# Binder mutations against a Sel1 repeat family protein

The target is a Sel1 repeat family protein from Verrucomicrobiota.

Target sequence: MREKLKPVFDFANLAGLGPESRNSAMSVDAVTAAVESEPALIQSAALLWHDHLDESHNFSQDISSADGSFLHGIMHRREPDYSNAKYWFNRVGSHPSYPEILERVTPLVSGTSLENLAGTEWDAAAMVDAVSLAKVGSDEYALLQQAQRIEFEVLLERFGA

Starting minibinder sequence: NLFSDREVYRRLEEYRDSDDPDLRSAQQRFAAALEAAPSGDPEALRVYARVRRRFERRVLYRRAQQ

Structure prediction before any mutation:
Amino acid sequence: MREKLKPVFDFANLAGLGPESRNSAMSVDAVTAAVESEPALIQSAALLWHDHLDESHNFSQDISSADGSFLHGIMHRREPDYSNAKYWFNRVGSHPSYPEILERVTPLVSGTSLENLAGTEWDAAAMVDAVSLAKVGSDEYALLQQAQRIEFEVLLERFGA
Amino acid sequence: NLFSDREVYRRLEEYRDSDDPDLRSAQQRFAAALEAAPSGDPEALRVYARVRRRFERRVLYRRAQQ
Repeated sequence: MREKLKPVFDFANLAGLGPESRNSAMSVDAVTAAVESEPALIQSAALLWHDHLDESHNFSQDISSADGSFLHGIMHRREPDYSNAKYWFNRVGSHPSYPEILERVTPLVSGTSLENLAGTEWDAAAMVDAVSLAKVGSDEYALLQQAQRIEFEVLLERFGA
Repeated sequence: NLFSDREVYRRLEEYRDSDDPDLRSAQQRFAAALEAAPSGDPEALRVYARVRRRFERRVLYRRAQQ
């Protein structure tokens, strides 16, 4: 990751799976100032990582690519609007990032109640279902926060962050 | 609130069956929350406030694009 973006994407500070803002999240103005020179995909991802779902959505809803639909789907998964999240993940189709996401998530979920995420292909709809059932404070919730971080890490590498 | 109650309820009817999937979803969720709110249940009221805000923001965003 480029040095100027490391303060924005502090992946030690895990984003939640829902709509609530962390006290540690950067403000909309701070995120915007840090990423205003970046491509729209990176701006959308930064806002979404910092819990600014509406502001992130303003970018992703105008990006018709599979990459835009991926961020769009994550935003609705967090809102939560699980049926609409699945609509946008259906628009993603078979994403180039799915093999690496699967590879990184598999060792986290193997032997757990989330083992169905460790299939032969990354299943974004199954991720939505898992998030919909996870209780805050559970082991499942914590594992899914790490899976969501992996989604962001892999996407941002692809976006040229 | 970004709209008065009267204005937001008018927008709710206006965007019924919108061809925009995000606005349609926000409209449907707000309509459902509006039906649940008279119960007075604290959770139903919290959900109402959240989904109303999301619907209002979607309406404003769409109007700014026109």

All structures and effects on binding described here are computed by a structure prediction model, with none measured in a laboratory.

## Trial 1: R58F

What happens when R58, in the binder's third helix, becomes an aromatic phenylalanine?

Prediction: R58F comes out behind the starting design. The mutation trades a flexible, positively charged side chain for a hydrophobic ring, but neither version is placed reliably on the target, so contacts cannot explain the loss. The starting design remains the running best.

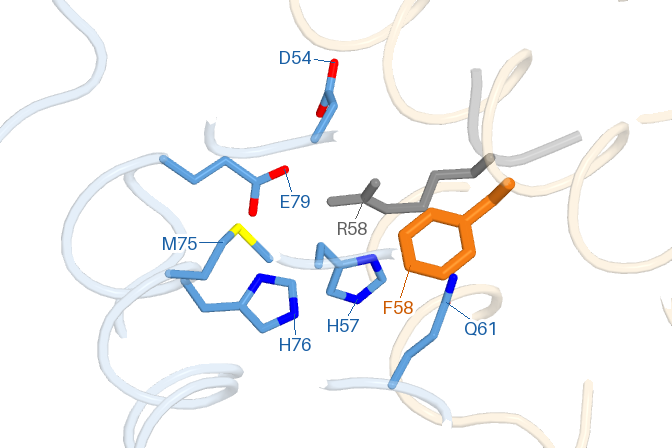
R58F is shown with the old side chain in gray, the new one in orange, and target residues D54, H57, Q61, M75, H76 and E79 in blue. Only one of the repeated predictions is pictured each time, with dashes for its possible hydrogen bonds; a bond that most other predictions lack is treated as absent in the text.

## Trial 2: R29Y

How does the binder fare with tyrosine replacing R29 in its second helix?

Prediction: Computed binding stays about level, and R29Y is not kept. The binding arrangement is uncertain with either residue, so the tie says little about what this position needs in a settled interface.

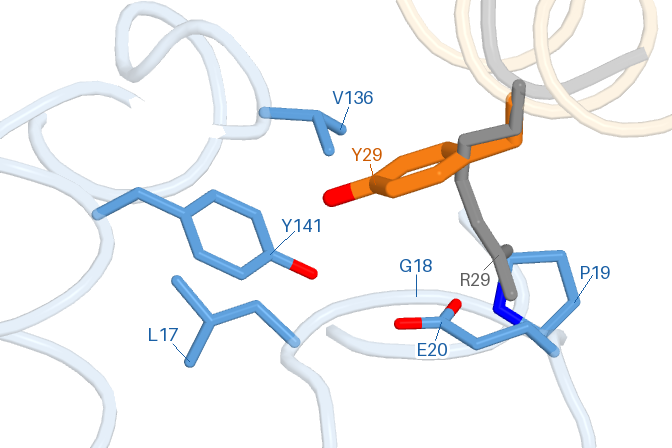
R29Y appears near target L17, G18, P19, E20, V136 and Y141, with the old binder overlaid on the new pose.

## Trial 3: E14R

E14R turns a negative charge positive in the binder's first helix. What is the effect?

Prediction: The variant is predicted to bind more weakly and is set aside. With no dependable docking before or after, the loss cannot be traced to a particular interaction.

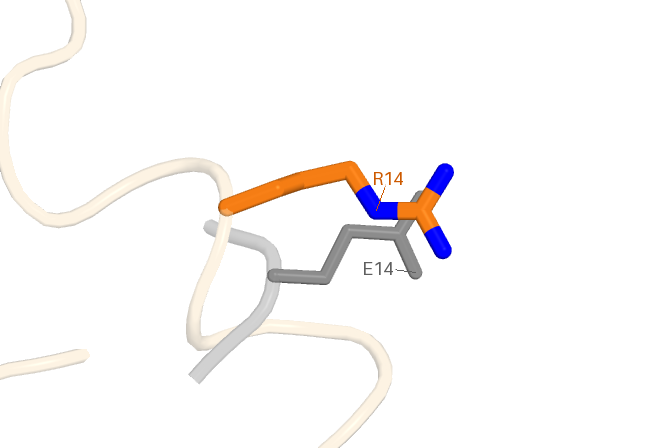
E14R is shown with the old binder overlaid on the new pose and no target residue near enough to draw.

## Trial 4: R62V

What follows from shortening R62, in the binder's third helix, to valine?

Prediction: R62V brings a predicted gain and becomes the running best. The binder now takes a definite position on the target, although V62 makes no lasting contact with it. The benefit is therefore probably indirect, perhaps through removing charge from an arginine-rich helix.

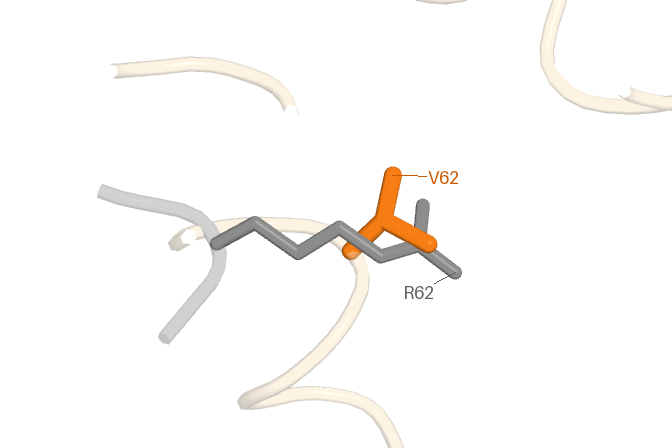
R62V is shown with no target residue within drawing range.

## Trial 5: D22Y

With V62 in place, how does the binder respond to tyrosine instead of D22 in its second helix?

Prediction: Computed binding goes down sharply. In the running best, binder D22 hydrogen-bonds to target H57, H72, H76, N84 and W88, and rests against W88. A compact carboxylate suits such a cluster of hydrogen-bond donors. Tyrosine is probably too bulky and cannot reproduce that network, and the variant has no reliable placement.

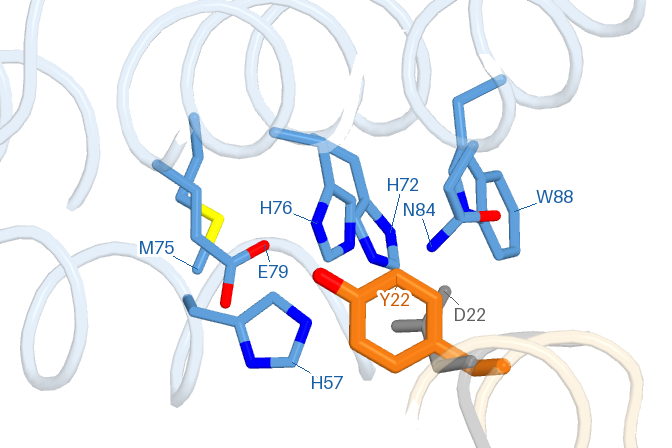
D22Y is overlaid on the earlier design's pose among target H57, H72, M75, H76, E79, N84 and W88.

## Trial 6: S25R and R63E

What do S25R in the binder's second helix and R63E in its third do together?

Prediction: The pair falls far behind the running best. Binder S25 hydrogen-bonds to target D81 and sits against N84, whereas binder R63 has no consistent target partner. After the mutations, the docking is uncertain. Crowding by the long arginine at position 25 is plausible, but this trial cannot separate it from the charge reversal at 63.

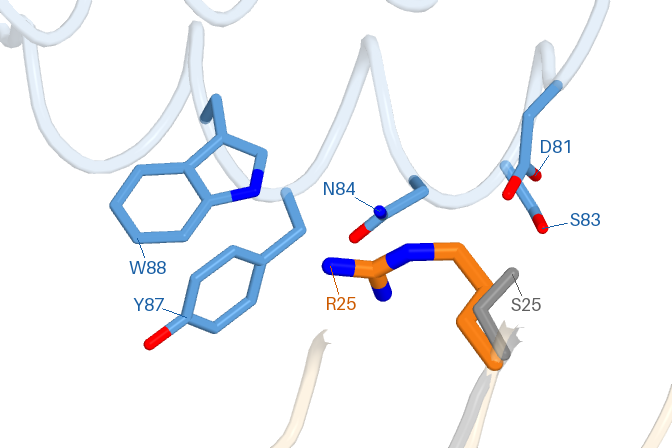
S25R is overlaid on the earlier design's pose beside target D81, S83, N84, Y87 and W88.

## Trial 7: Y61R

What changes if Y61, late in the binder's third helix, becomes arginine?

Prediction: The result is a large predicted loss. Binder Y61 lies against target Q61 and D62 and hydrogen-bonds to D62. Arginine could in principle pair with that aspartate, yet the variant finds no convincing position. This suggests that tyrosine's shape and hydroxyl matter more here than an opposite charge.

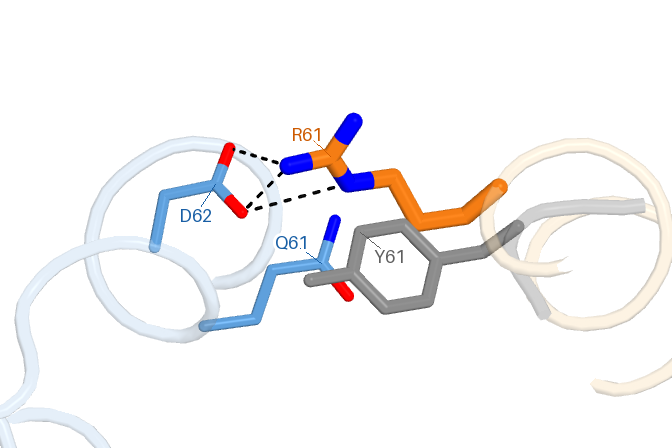
Binder mutation Y61R is shown beside target Q61 and D62.

## Trial 8: R29K

R29K exchanges one positive side chain for another in the binder's second helix. How does it compare?

Prediction: This variant is predicted to bind much more weakly. Binder R29 forms salt bridges with target E79 and D81 and leans on D81, while the lysine version cannot be placed with confidence. Arginine's broad guanidinium group can span neighbouring carboxylates more readily than lysine's amine, and this particular running best may depend on that.

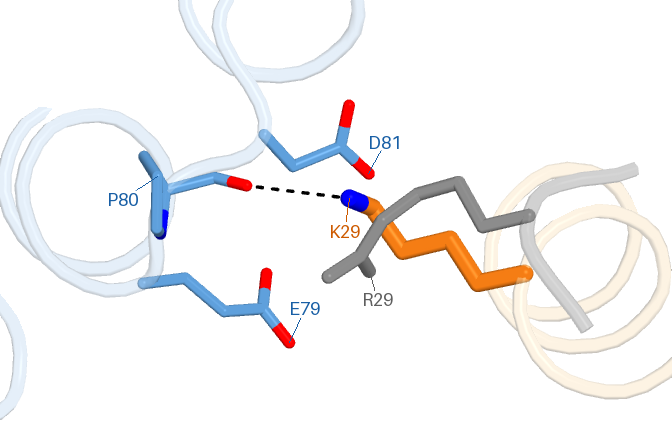
R29K is shown with target E79, P80 and D81.

## Trial 9: S25L

What does leucine do in place of the binder's S25, with nothing else changed?

Prediction: S25L comes out far behind. Leucine lacks the hydroxyl that serine offers to target D81, adds bulk beside target N84, and leaves the complex poorly defined. Together with the trial containing S25R, this points to a preference for a small polar residue.

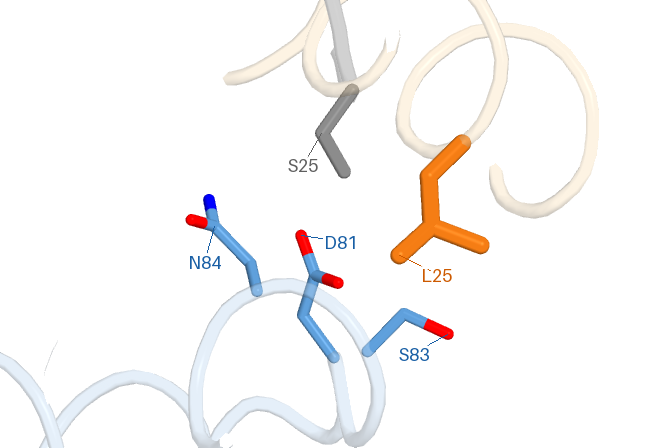
S25L is shown next to target D81, S83 and N84.

## Trial 10: D22N and R50K

How does the binder fare with D22N in its second helix and R50K in its third?

Prediction: Computed binding goes down, and the docking becomes unreliable. Asparagine keeps the size of binder D22 but replaces an acceptor oxygen with a donor group and removes the charge, which may disturb bonding to the target histidines. Binder R50 only grazes target P19 and E79. That makes D22N the likelier cause, although neither mutation is tested alone.

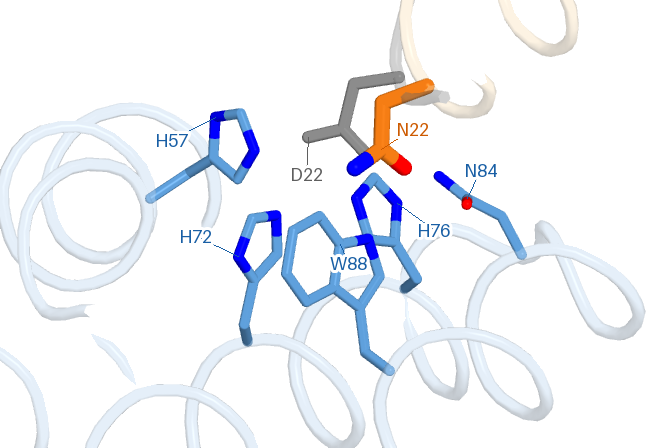
D22N is overlaid on the earlier design's pose amid target H57, H72, H76, N84 and W88.

## Trial 11: D41S and R57L

What results from combining D41S, in a binder loop, with R57L in the third helix?

Prediction: The variant is predicted to bind more tightly, so both mutations join R62V in the running best. Binder R57 lies against target D54, forms a salt bridge with it, and hydrogen-bonds to its backbone and to target N58. L57 retains only the packing against D54, while binder R54 gains contact with target H57. Binder position 41 has no persistent target contact in either form.

Leucine may let the helix settle in a way that outweighs the lost polar bonds, but the gain belongs to the pair of mutations.

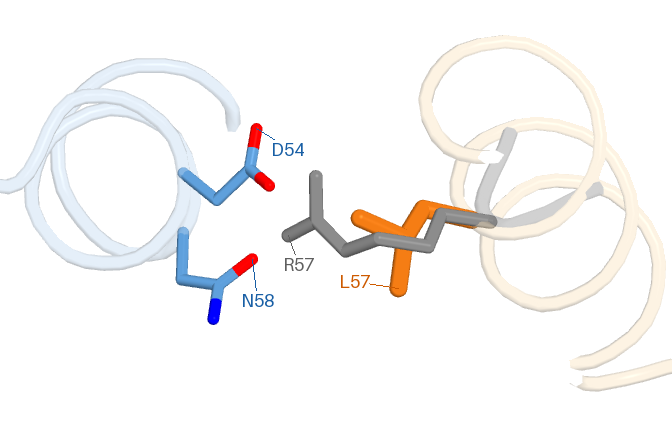
R57L is shown with target D54 and N58.

## Trial 12: L57F

What happens when the binder's new L57 is enlarged to phenylalanine?

Prediction: A large predicted loss follows. Leucine fits against target D54, whereas the phenylalanine variant has no trustworthy placement. Both residues are hydrophobic, so the size or rigidity of the ring is the probable difficulty.

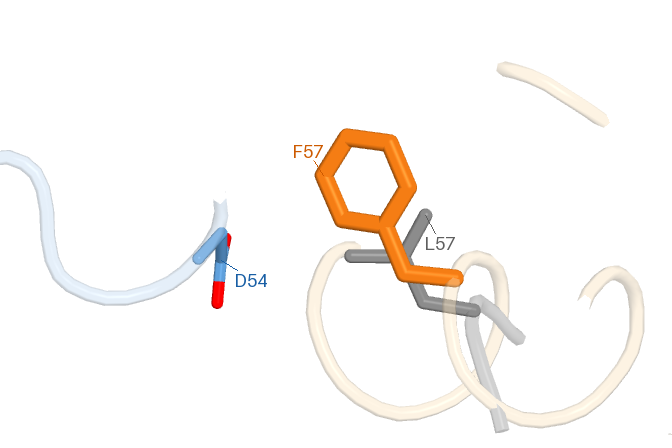
L57F is shown beside target D54.

## Trial 13: R29V

How does a short, branched valine perform in place of binder R29?

Prediction: Computed binding drops steeply. In the running best, R29 touches target E79 and D81, forms salt bridges with them, and hydrogen-bonds to the backbone of P80. Valine has neither the charge nor the reach for this acidic patch, which likely explains why the binder no longer docks convincingly.

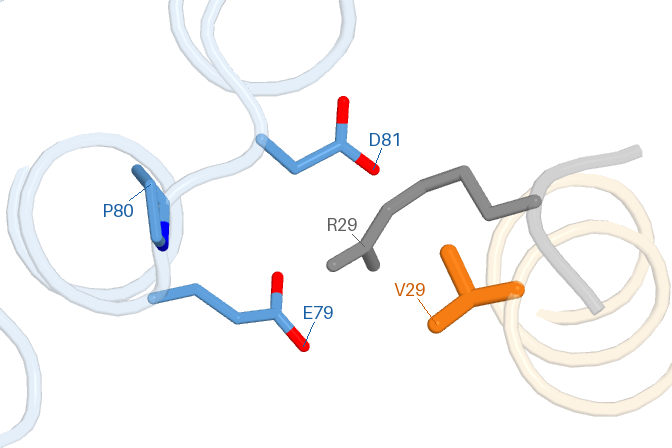
R29V is shown near target E79, P80 and D81.

## Trial 14: Y61H

Y61H puts a smaller, polar ring in the binder's third helix. What is its effect?

Prediction: It comes out far behind the running best. Histidine still touches target Q61 and hydrogen-bonds to D62, but it loses tyrosine's packing against D62 and its hydrogen bond to the Q61 backbone. As with Y61R, the inference is that this site favors a full-sized ring tipped with a hydroxyl.

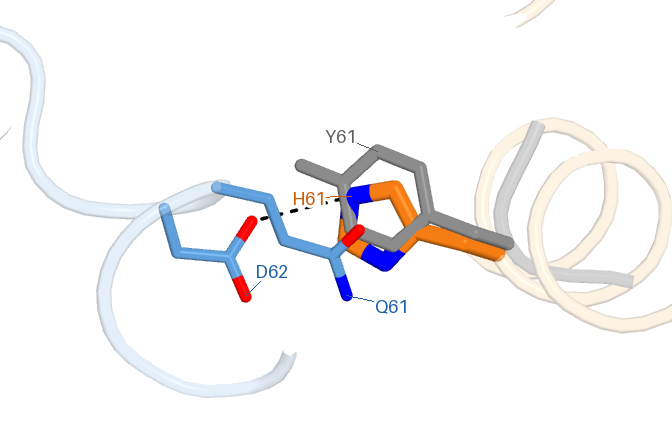
Binder mutation Y61H is shown with target Q61 and D62.

## Trial 15: R58Q

What does neutral glutamine do in place of R58 in the binder's third helix?

Prediction: Computed binding goes up substantially, and R58Q is carried into the running best. Both side chains hydrogen-bond to target Q61, and binder R54 actually loses a salt bridge with target E79, so the contacts do not explain the gain. One possibility is that glutamine preserves the hydrogen bond with less flexibility and less positive charge on the helix.

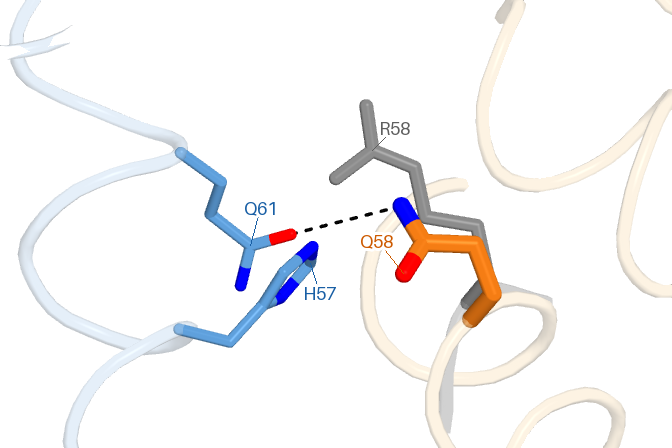
R58Q is shown beside target H57 and Q61.

## Trial 16: P21F and Q58H

How do P21F, at the start of the binder's second helix, and Q58H in its third work together?

Prediction: The double mutant is predicted to bind far more weakly. Binder P21 nestles against target Y87 and W88, and binder Q58 hydrogen-bonds to target Q61. With both replaced, the binder's position is uncertain. Phenylalanine may crowd the aromatic patch, or histidine may miss glutamine's bonding geometry, and the trial does not distinguish these.

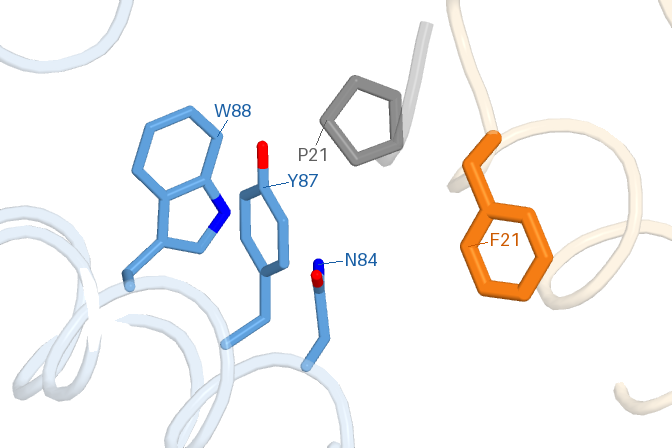
P21F is overlaid on the earlier design's pose near target N84, Y87 and W88.

## Trial 17: R29K

What does R29K do now that the binder also carries D41S, R57L and R58Q?

Prediction: Computed binding is about unchanged, and the running best keeps R29. Lysine preserves the salt bridge with target E79, the hydrogen bond to the P80 backbone and the packing against D81, giving up the D81 salt bridge. The same mutation causes a large predicted loss in trial 8, so the intervening changes appear to make the interface more tolerant.

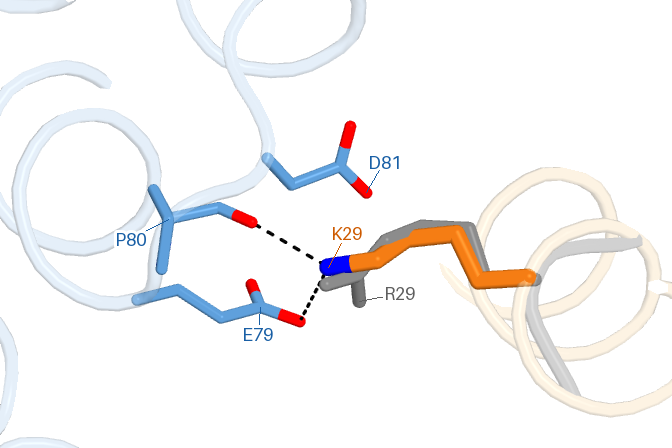
R29K is shown alongside target E79, P80 and D81.

## Trial 18: P21Q

What follows when glutamine replaces the binder's P21?

Prediction: The two designs come out roughly even, and P21 stays. Glutamine maintains contact with target Y87 and W88 and adds a hydrogen bond to N84. Elsewhere, binder R54 loses its hydrogen bond to target H57 and its contact with M75, so these changes may offset each other.

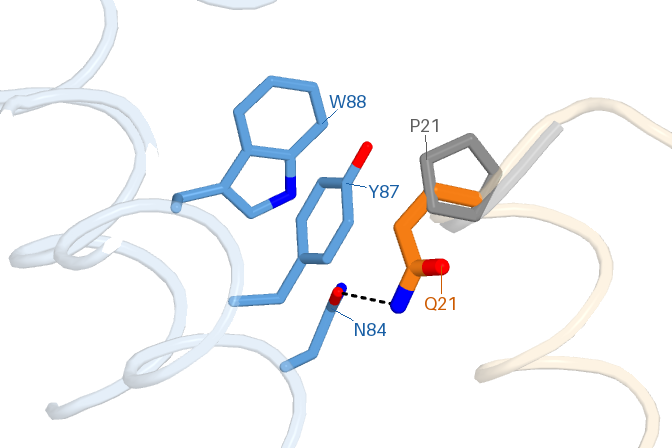
P21Q is shown with target N84, Y87 and W88.

## The design with D41S, R57L, R58Q and R62V

The overall best is the design from trial 15, which comes out far ahead of the start in the prediction and has a confidently modelled interface.

Final sequence: NLFSDREVYRRLEEYRDSDDPDLRSAQQRFAAALEAAPSGSPEALRVYARVRRRFELQVLYVRAQQ

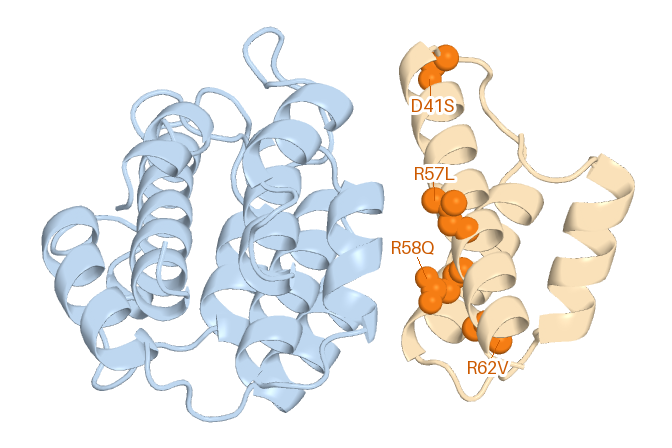
The whole complex shows the target in pale blue and the binder in pale orange, with the side chains changed by D41S, R57L, R58Q and R62V as orange spheres.

## What this target wants from a binder

On the binder's second helix, the predictions favor a compact carboxylate, D22, facing target H57, H72, H76, N84 and W88, and a small polar residue, S25, beside target D81 and N84. Position 29 calls for a long, positive side chain near target E79 and D81. Arginine is the safer choice, since lysine matches it only in the final background. At position 21, either proline or glutamine can lie against target Y87 and W88.

On the third helix, the favored residues are L57 against target D54, Q58 bonding to target Q61, and Y61 across target Q61 and D62. Binder R50 reaches target P19 and the E79 backbone, while binder R54 forms a salt bridge with target D54 and contacts H57, M75 and E79, though neither arginine is tested alone. Valine is favored over arginine at binder position 62 despite lacking a lasting contact.

The predictions argue against bulky residues at binder positions 22 and 25, a short hydrophobic residue at 29, phenylalanine at 57 or 58, and arginine or histidine at 61. They favor positive charge where it meets the target's acidic residues with suitable geometry, and uncharged side chains at 57, 58, 61 and 62.